Editing a nanobody against an Arthrobacter DUF1918 domain

The surface covered by the nanobody on this DUF1918 domain-containing protein from Arthrobacter comprised several histidine-bearing and neighbouring strands, a short helical turn and an acidic loop. All structures were computed, and every effect on binding was a prediction drawn from the modelled interface, not a measurement.

Target sequence: MSRSPSHYRVRVRNLNDLRRGDQVEAMIRSVVHHRGKVLDLAPGLGAVWIRTDAGRRALIHTDEYRLWQVLPAEAG

Starting nanobody: QVQLQESGGGLVQPGGSLRLSCSASGSSISNYNMGWYRQALGKQRELVANILRSGKAYYIDSVKGRFTISRDNAKNMVYLQMNSLKPEDTAVYFCNAQGPGPDSSPDFGEYWGQGTQVTVSS

In silico complex, binder last:
């Protein structure tokens, strides 16, 4: 029997719904370009700073990327 | 790998103007999102303005209407025109480049200049 995915994505439509530490993915045409955790919001820019999984910092503009929050699926 | 060098800082009276320049080398900036940050004494570095590779510009509220960021990709330059300067604009100003592309791209990352001091004082 196949198992459900261990994680799922929710489209981030309002940046104010994000919290520091939230796991996010930034995509262009369904391809993940950046993956990491929220560091801070840039309210006047429509953007968010993230720390990527490799530890690098990036400013992610929602004008350039679709942003998704990654959440763990419920265990069994 | 891009290297950034700022210039144009100095001492200016309130209400005055300065134009900061950021000269980039090592790579063309045409695919980079560029920005200016500032750090006042005793404070954390803060974003001032950002200009995307598309040319679209963004500003924090405290500088809107007074500061203009621009880029000249042919000359590999980014500028910050600062008008109607106030004492609270006093800071070291840093040019910043954000490499594009996926996390695995060799160009991905943040790149910083050395900073240029702007002092607004009577």
């Amino acid at each position: 029997m196949s198992r459900s995915p261990s994680h799922y994505r929710v489209r981030v439509r309002n940046l104010n719904d994000l919290r520091r530490g939230d796991q996010v993915e930034a995509m262009i045409r369904s391809v993940v370009h950046h993956r990491g955790k929220v560091l801070d919001l840039a309210p006047g820019l429509g953007a968010v700073w993230i720390r990527t999984d490799a530890g690098r910092r990036a400013l992610i503009h929602t004008d350039e990327y679709r942003l998704w929050q990654v959440l763990p699926a419920e265990a069994g | 790998q891009v290297q950034l060098q700022e210039s144009g800082g100095g001492l200016v009276q309130p209400g005055g103007s300065l134009r900061l320049s950021c000269s980039a080398s090592g790579s063309s900036i045409s695919n980079y999102n560029m920005g200016w940050y500032r750090q006042a004494l005793g404070k954390q570095r803060e974003l001032v303005a950002n200009i995307l590779r598309s040319g679209k510009a963004y500003y924090i509220d405290s500088v809107k209407g007074r500061f203009t960021i621009s880029r000249d990709n042919a000359k590999n330059m980014v500028y910050l025109q600062m008008n109607s300067l106030k004492p609270e604009d006093t800071a070291v100003y840093f040019c910043n480049a954000q490499g594009p592309g996926p996390d695995s791209s060799p160009d991905f990352g943040e790149y910083w200049g050395q900073g240029t001091q702007v002092t607004v004082s009577s």

Numbering ran sequentially along each chain, not by an antibody scheme. Each candidate was made from the template, the best design so far, and every edit was to the binder.

The first candidate combined R53->K in CDR2 with Q98->L and F108->T in CDR3. R53 had formed a salt bridge with target E64, Q98 had touched target A58, and F108 had lain against target H34, T52, R56 and A58. After these edits, predicted affinity was far lower. No reliable pose emerged. Lysine kept the charge, so the lost aromatic ring was one plausible cause.

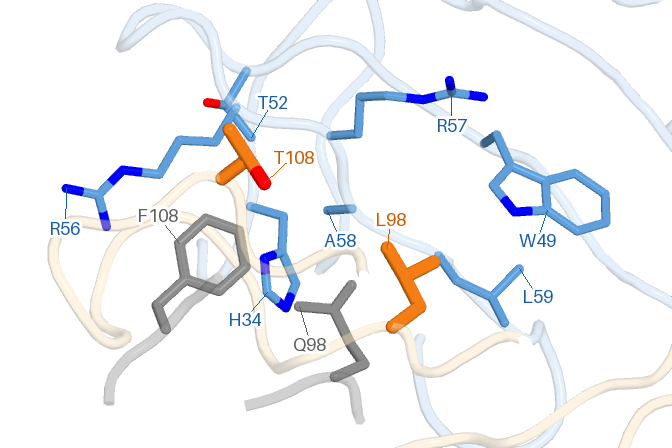
Q98->L and F108->T near target H34, T52, R56 and A58, with old side chains gray, new ones orange and target residues blue. Throughout, dashed lines are the polar contacts of just the one model drawn; the text counts only contacts that most of the models share.

Next, L52->A and Y59->R changed CDR2, where L52 had rested on target H61 and E64 and Y59 had grazed target L45. Taken together, they gave a variant predicted to bind far less tightly than the template. Its placement was uncertain, perhaps because alanine left a gap over the histidine.

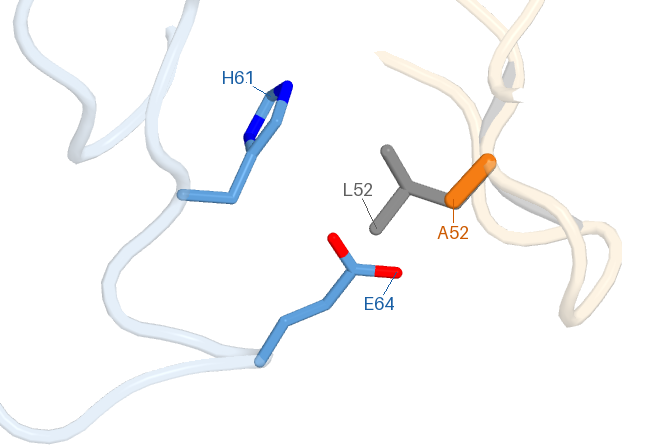
L52->A by target H61 and E64, laid onto the template's pose.

K56->E and G101->S replaced a CDR2 lysine paired with target D63 and a CDR3 glycine that brushed target H33 and H34. Judged against the template, the modelled hold was much looser. No dependable complex formed, and placing one acid opposite another could have turned attraction into repulsion.

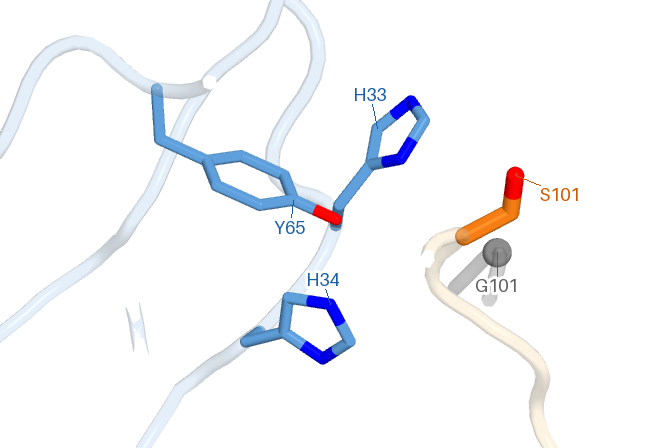
G101->S by target H33 and H34, laid onto the template's pose.

L52->F and Y58->F altered the leucine over target H61 and E64 and a CDR2 tyrosine that touched target L45 and H61 and hydrogen-bonded to D63. Predicted affinity sank far below the template's. With the pose unresolved, either added bulk at 52 or the missing hydroxyl at 58 could have been responsible.

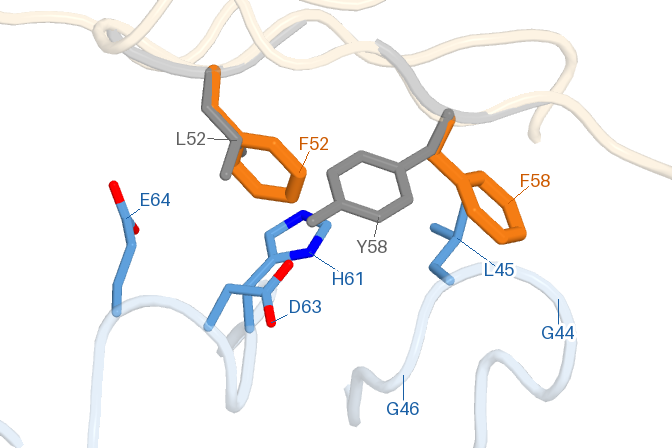
Y58->F and L52->F by target L45, H61, D63 and E64, laid onto the template's pose.

L52->T and K56->Y took away the same leucine and the lysine bridging to target D63. The pair was predicted to impair binding severely. The binder found no convincing position, possibly because threonine offered less nonpolar surface and tyrosine no positive charge.

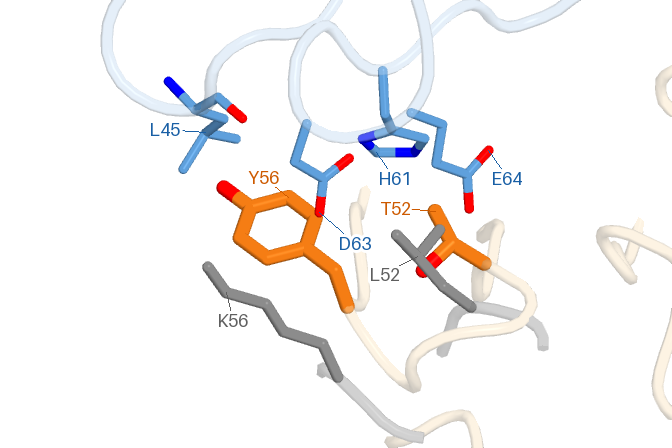
L52->T and K56->Y near target H61, D63 and E64.

P102->L and D103->T fell in CDR3. P102 had leaned on target H33, while D103 had hydrogen-bonded to the backbone of target H33 and R35 and to H34, and touched T52. Carrying both, the binder was expected to attach about as firmly as the template, which was kept. L102 took over the backbone pairing with target H33, and T103 hydrogen-bonded to that residue. The shifted loop apparently offset contacts lost elsewhere, including those with target L45 and W49.

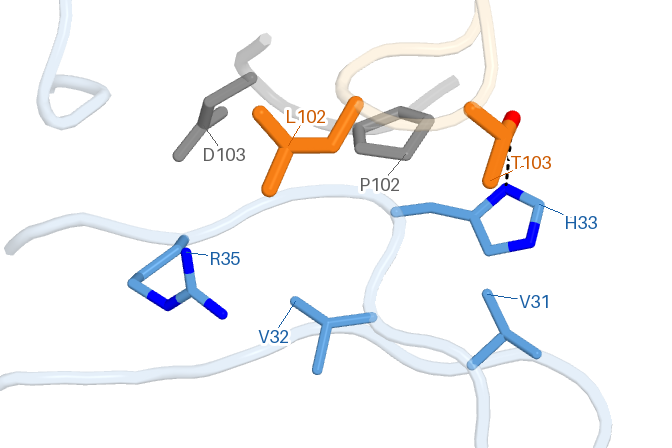
D103->T and P102->L by target V32, H33 and R35, with the old binder laid onto the new pose.

Y58->W and P102->E replaced the tyrosine bonded to target D63 and the proline against target H33. After the change, computed affinity was much lower. No trustworthy pose resulted, though tryptophan may have been too bulky for the site.

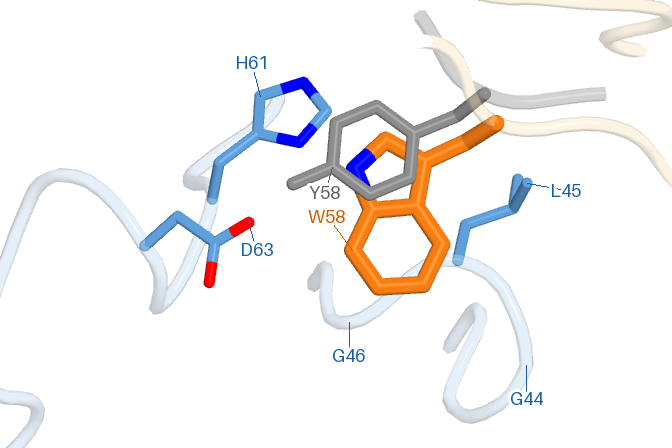
Y58->W near target L45, H61 and D63.

Y58->W returned with Q98->A and D103->S, changing contacts with target D63, A58 and the H33 to R35 stretch, respectively. As a set, these were predicted to bind far less tightly than the template. The complex was poorly defined, so the cost could not be divided among them.

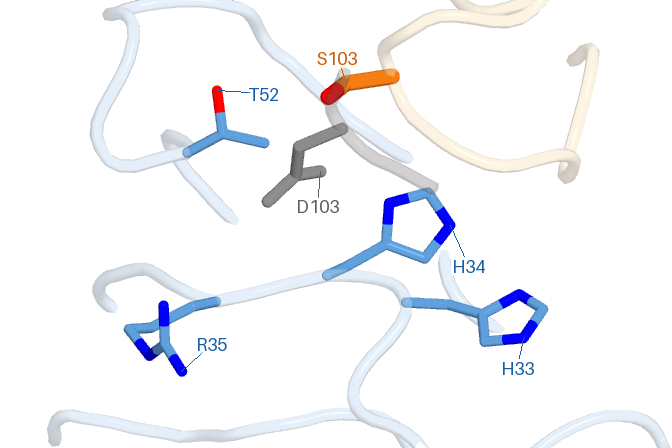
D103->S near target H33, H34, R35 and T52.

R53->Y and G101->Q removed the arginine paired with target E64 and the glycine beside target H33 and H34. Against the template, the predicted hold was far looser. No clear pose remained; glycine permits backbone angles that glutamine disfavours, which may have mattered in this loop.

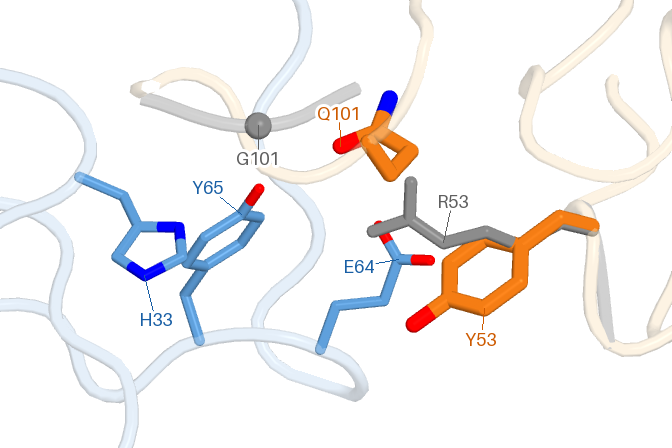
R53->Y and G101->Q by target H33, E64 and Y65, laid onto the template's pose.

P102->S and D103->S changed the residues lying along target H33 to R35. Affinity was computed to drop far below the template's. The binder could not be placed reliably, perhaps because a run of serines left CDR3 too flexible.

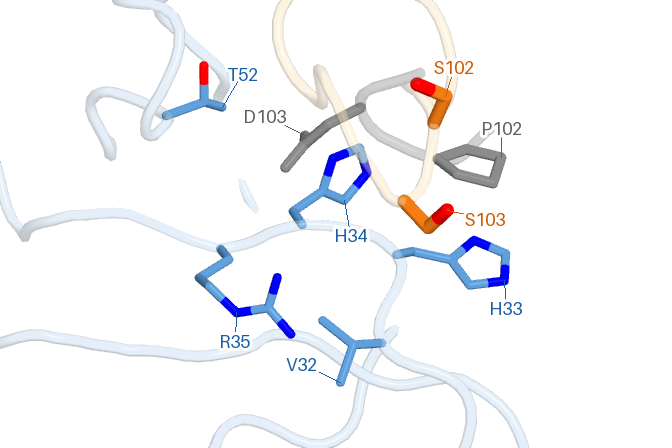
D103->S and P102->S by target H33, H34 and R35, laid onto the template's pose.

P102->Y and D103->E put larger side chains at those same contacts with target H33 to R35. They were predicted to weaken binding greatly. No settled pose appeared, suggesting that preserving the negative charge was not enough.

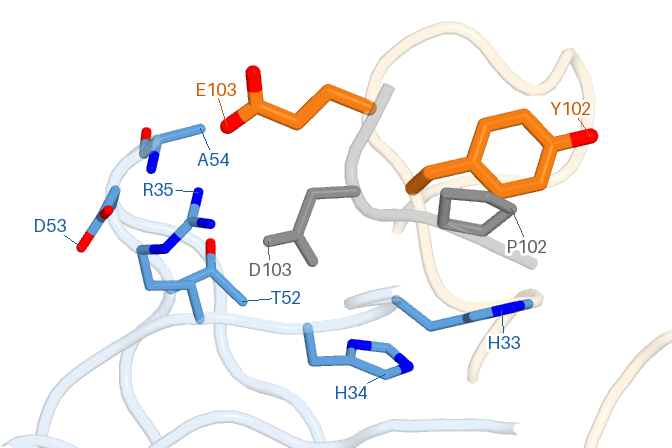
D103->E and P102->Y near target H33, H34, R35 and T52.

R53->F, Y58->L and P102->M replaced partners of target E64, D63 and H33, respectively. Carrying them, the binder was expected to attach far less firmly. Its position was unresolved, and neither new CDR2 side chain could have hydrogen-bonded to the acidic loop.

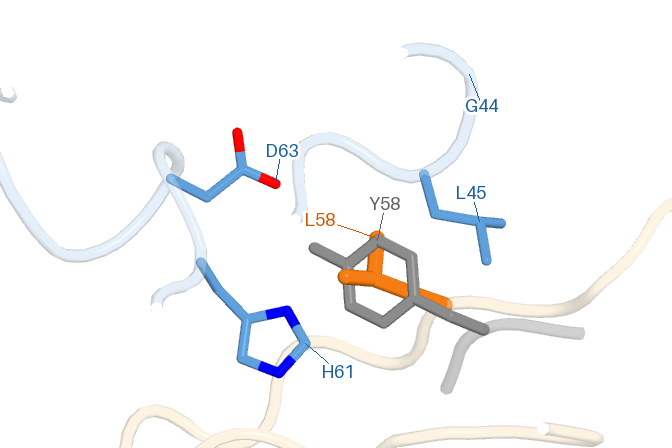
Y58->L near target L45, H61 and D63.

Y58->S and D103->Q changed the tyrosine spanning target L45, H61 and D63 and the aspartate against target H34. Afterwards, predicted affinity was far lower. There was no credible pose to inspect, but serine was possibly too short to reach the tyrosine's partners.

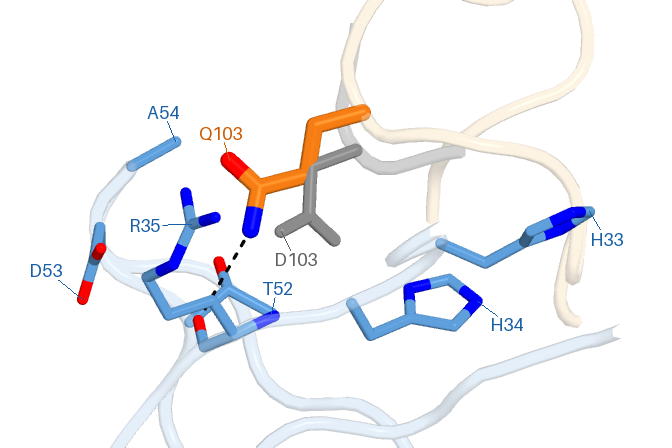
D103->Q near target H33, H34, R35 and T52.

N33->Y in CDR1 and R53->N removed a hydrogen bond and a salt bridge, both to target E64. Together, they gave a variant predicted to bind about as tightly as the template, which stayed. Y33 only skimmed target L59, E64 and Y65, N53 had no lasting contact, and Y58 lost its bond to target D63. Framework Y37 gained a hydrogen bond to target W49 and Q98 reached target L59, which perhaps compensated.

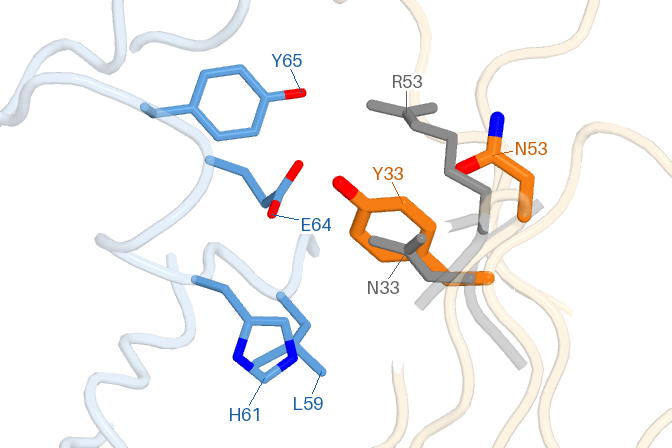
N33->Y and R53->N near target L59, H61, E64 and Y65.

L52->F, Y58->M and Y59->H altered the CDR2 residues facing target L45, H61, D63 and E64. Relative to the template, the modelled hold was much looser. The pose was again uncertain, consistent with a preference for leucine at 52, though that position was never changed alone.

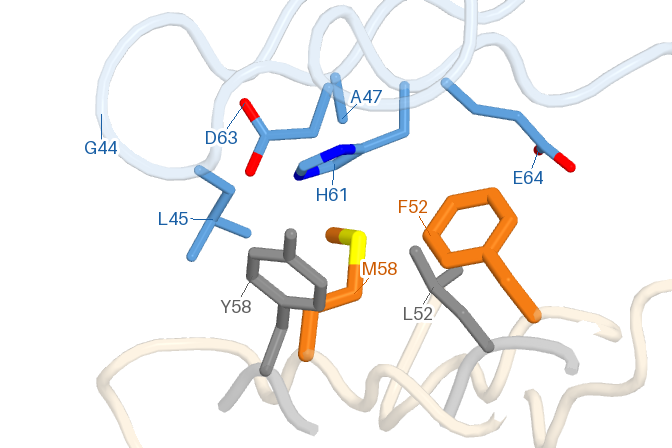
Y58->M and L52->F near target L45, H61, D63 and E64.

Q98->R and E110->R replaced CDR3 residues touching target A58 and R57, respectively. Predicted affinity fell far beneath the template's. No reliable complex emerged, plausibly because the added positive charges faced target R56 and R57.

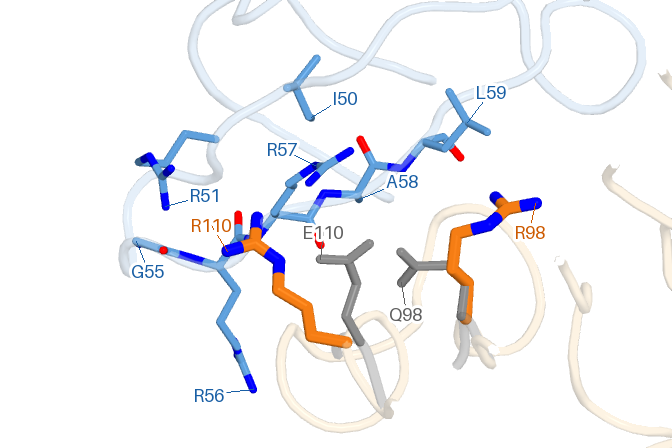
Q98->R and E110->R by target R56, R57 and A58, laid onto the template's pose.

Y59->F and D103->S changed the tyrosine grazing target L45 and the aspartate bonded along target H33 to R35. The pair was predicted to improve binding and became the template. F59 still only grazed target L45. S103 kept the backbone pairing with target H33 and added hydrogen bonds at H33 and H34, although the R35 bond vanished and F108 left target T52 and R56. A small hydroxyl side chain probably suited this strand, but D103->S had fared badly with other edits, so context seemed to matter.

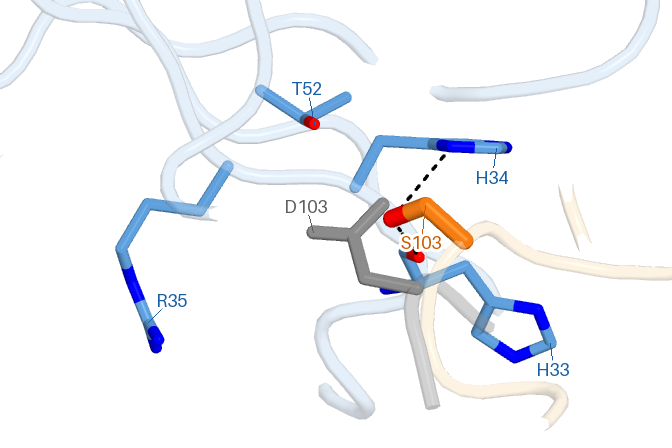
D103->S near target H33, H34, R35 and T52.

Y58->H and Q98->F followed. In this template, Y58 touched target L45 and H61 and hydrogen-bonded to D63, while Q98 touched target A58 and L59 and bonded to the L59 backbone. Carrying both, the binder was expected to attach more firmly, and it became the template. H58 retained just the bond to target D63. F98 gave up the backbone bond but covered target A58 and L59, a nonpolar patch that likely suited a ring. Y37 also engaged target W49, while F108 left target H34.

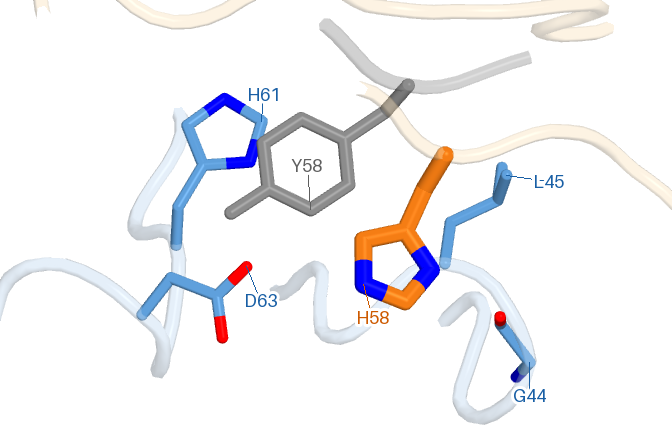
Y58->H near target L45, H61 and D63.

H58->R, P102->A and S104->N replaced the histidine bonded to target D63, the proline on target H33 and H34, and a CDR3 serine paired with the target H33 backbone. After these edits, predicted affinity was higher, and they were carried forward. R58 formed a salt bridge with target D63 and lay against L45, probably benefiting from both its charge and its long aliphatic stem. A102 kept the proline's contacts, N104 added a hydrogen bond to the target V32 backbone, and F108 regained target H34. No edit's share could be isolated.

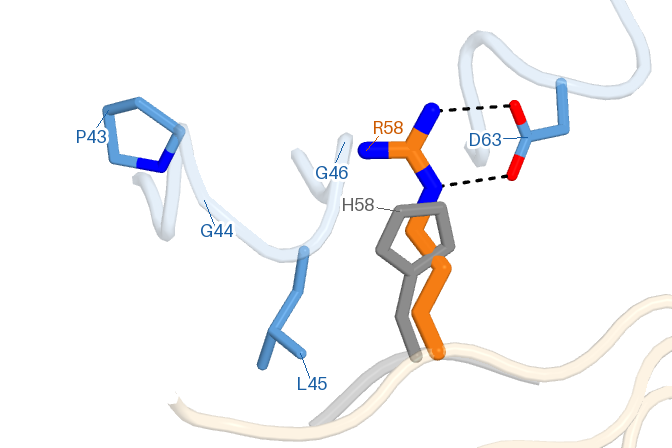
H58->R near target G44, L45 and D63.

That candidate was the best overall, with a confidently modelled interface and far stronger predicted binding than the start. It carried Y58->R, Y59->F, Q98->F, P102->A, D103->S and S104->N.

Final nanobody: QVQLQESGGGLVQPGGSLRLSCSASGSSISNYNMGWYRQALGKQRELVANILRSGKARFIDSVKGRFTISRDNAKNMVYLQMNSLKPEDTAVYFCNAFGPGASNSPDFGEYWGQGTQVTVSS

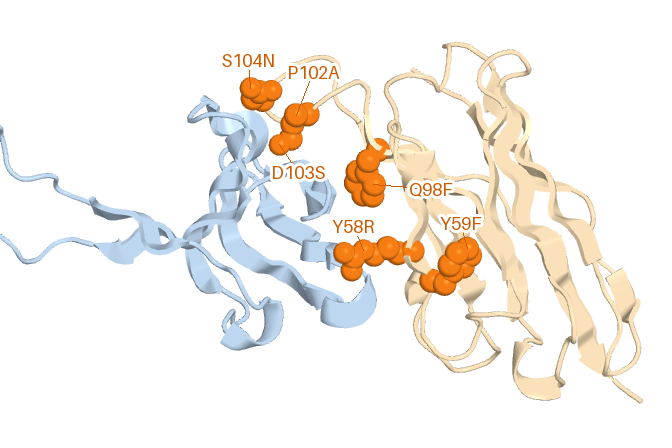
The whole final complex, with the target pale blue, the binder pale orange and side chains that differ from the start as orange spheres.

The predictions favoured positive charge against the target's acidic loop, with binder K56 and R58 on D63 and R53 on E64, although the last bridge could be lost without a net cost in one candidate. They favoured nonpolar cover from binder L52 over target H61, Y37 and L47 over target W49, and F98 and F108 around target A58. Along target V32 to H34, they favoured backbone pairing, with small or polar side chains at binder 102 to 104, while binder E110 complemented target R57.

Changes to avoid, on these predictions, included an acid at binder 56, arginines at 98 and 110, replacement of L52, G101 or F108, and tryptophan, serine or purely nonpolar side chains at 58. Each was tested only alongside other edits, so these cautions remained inferences.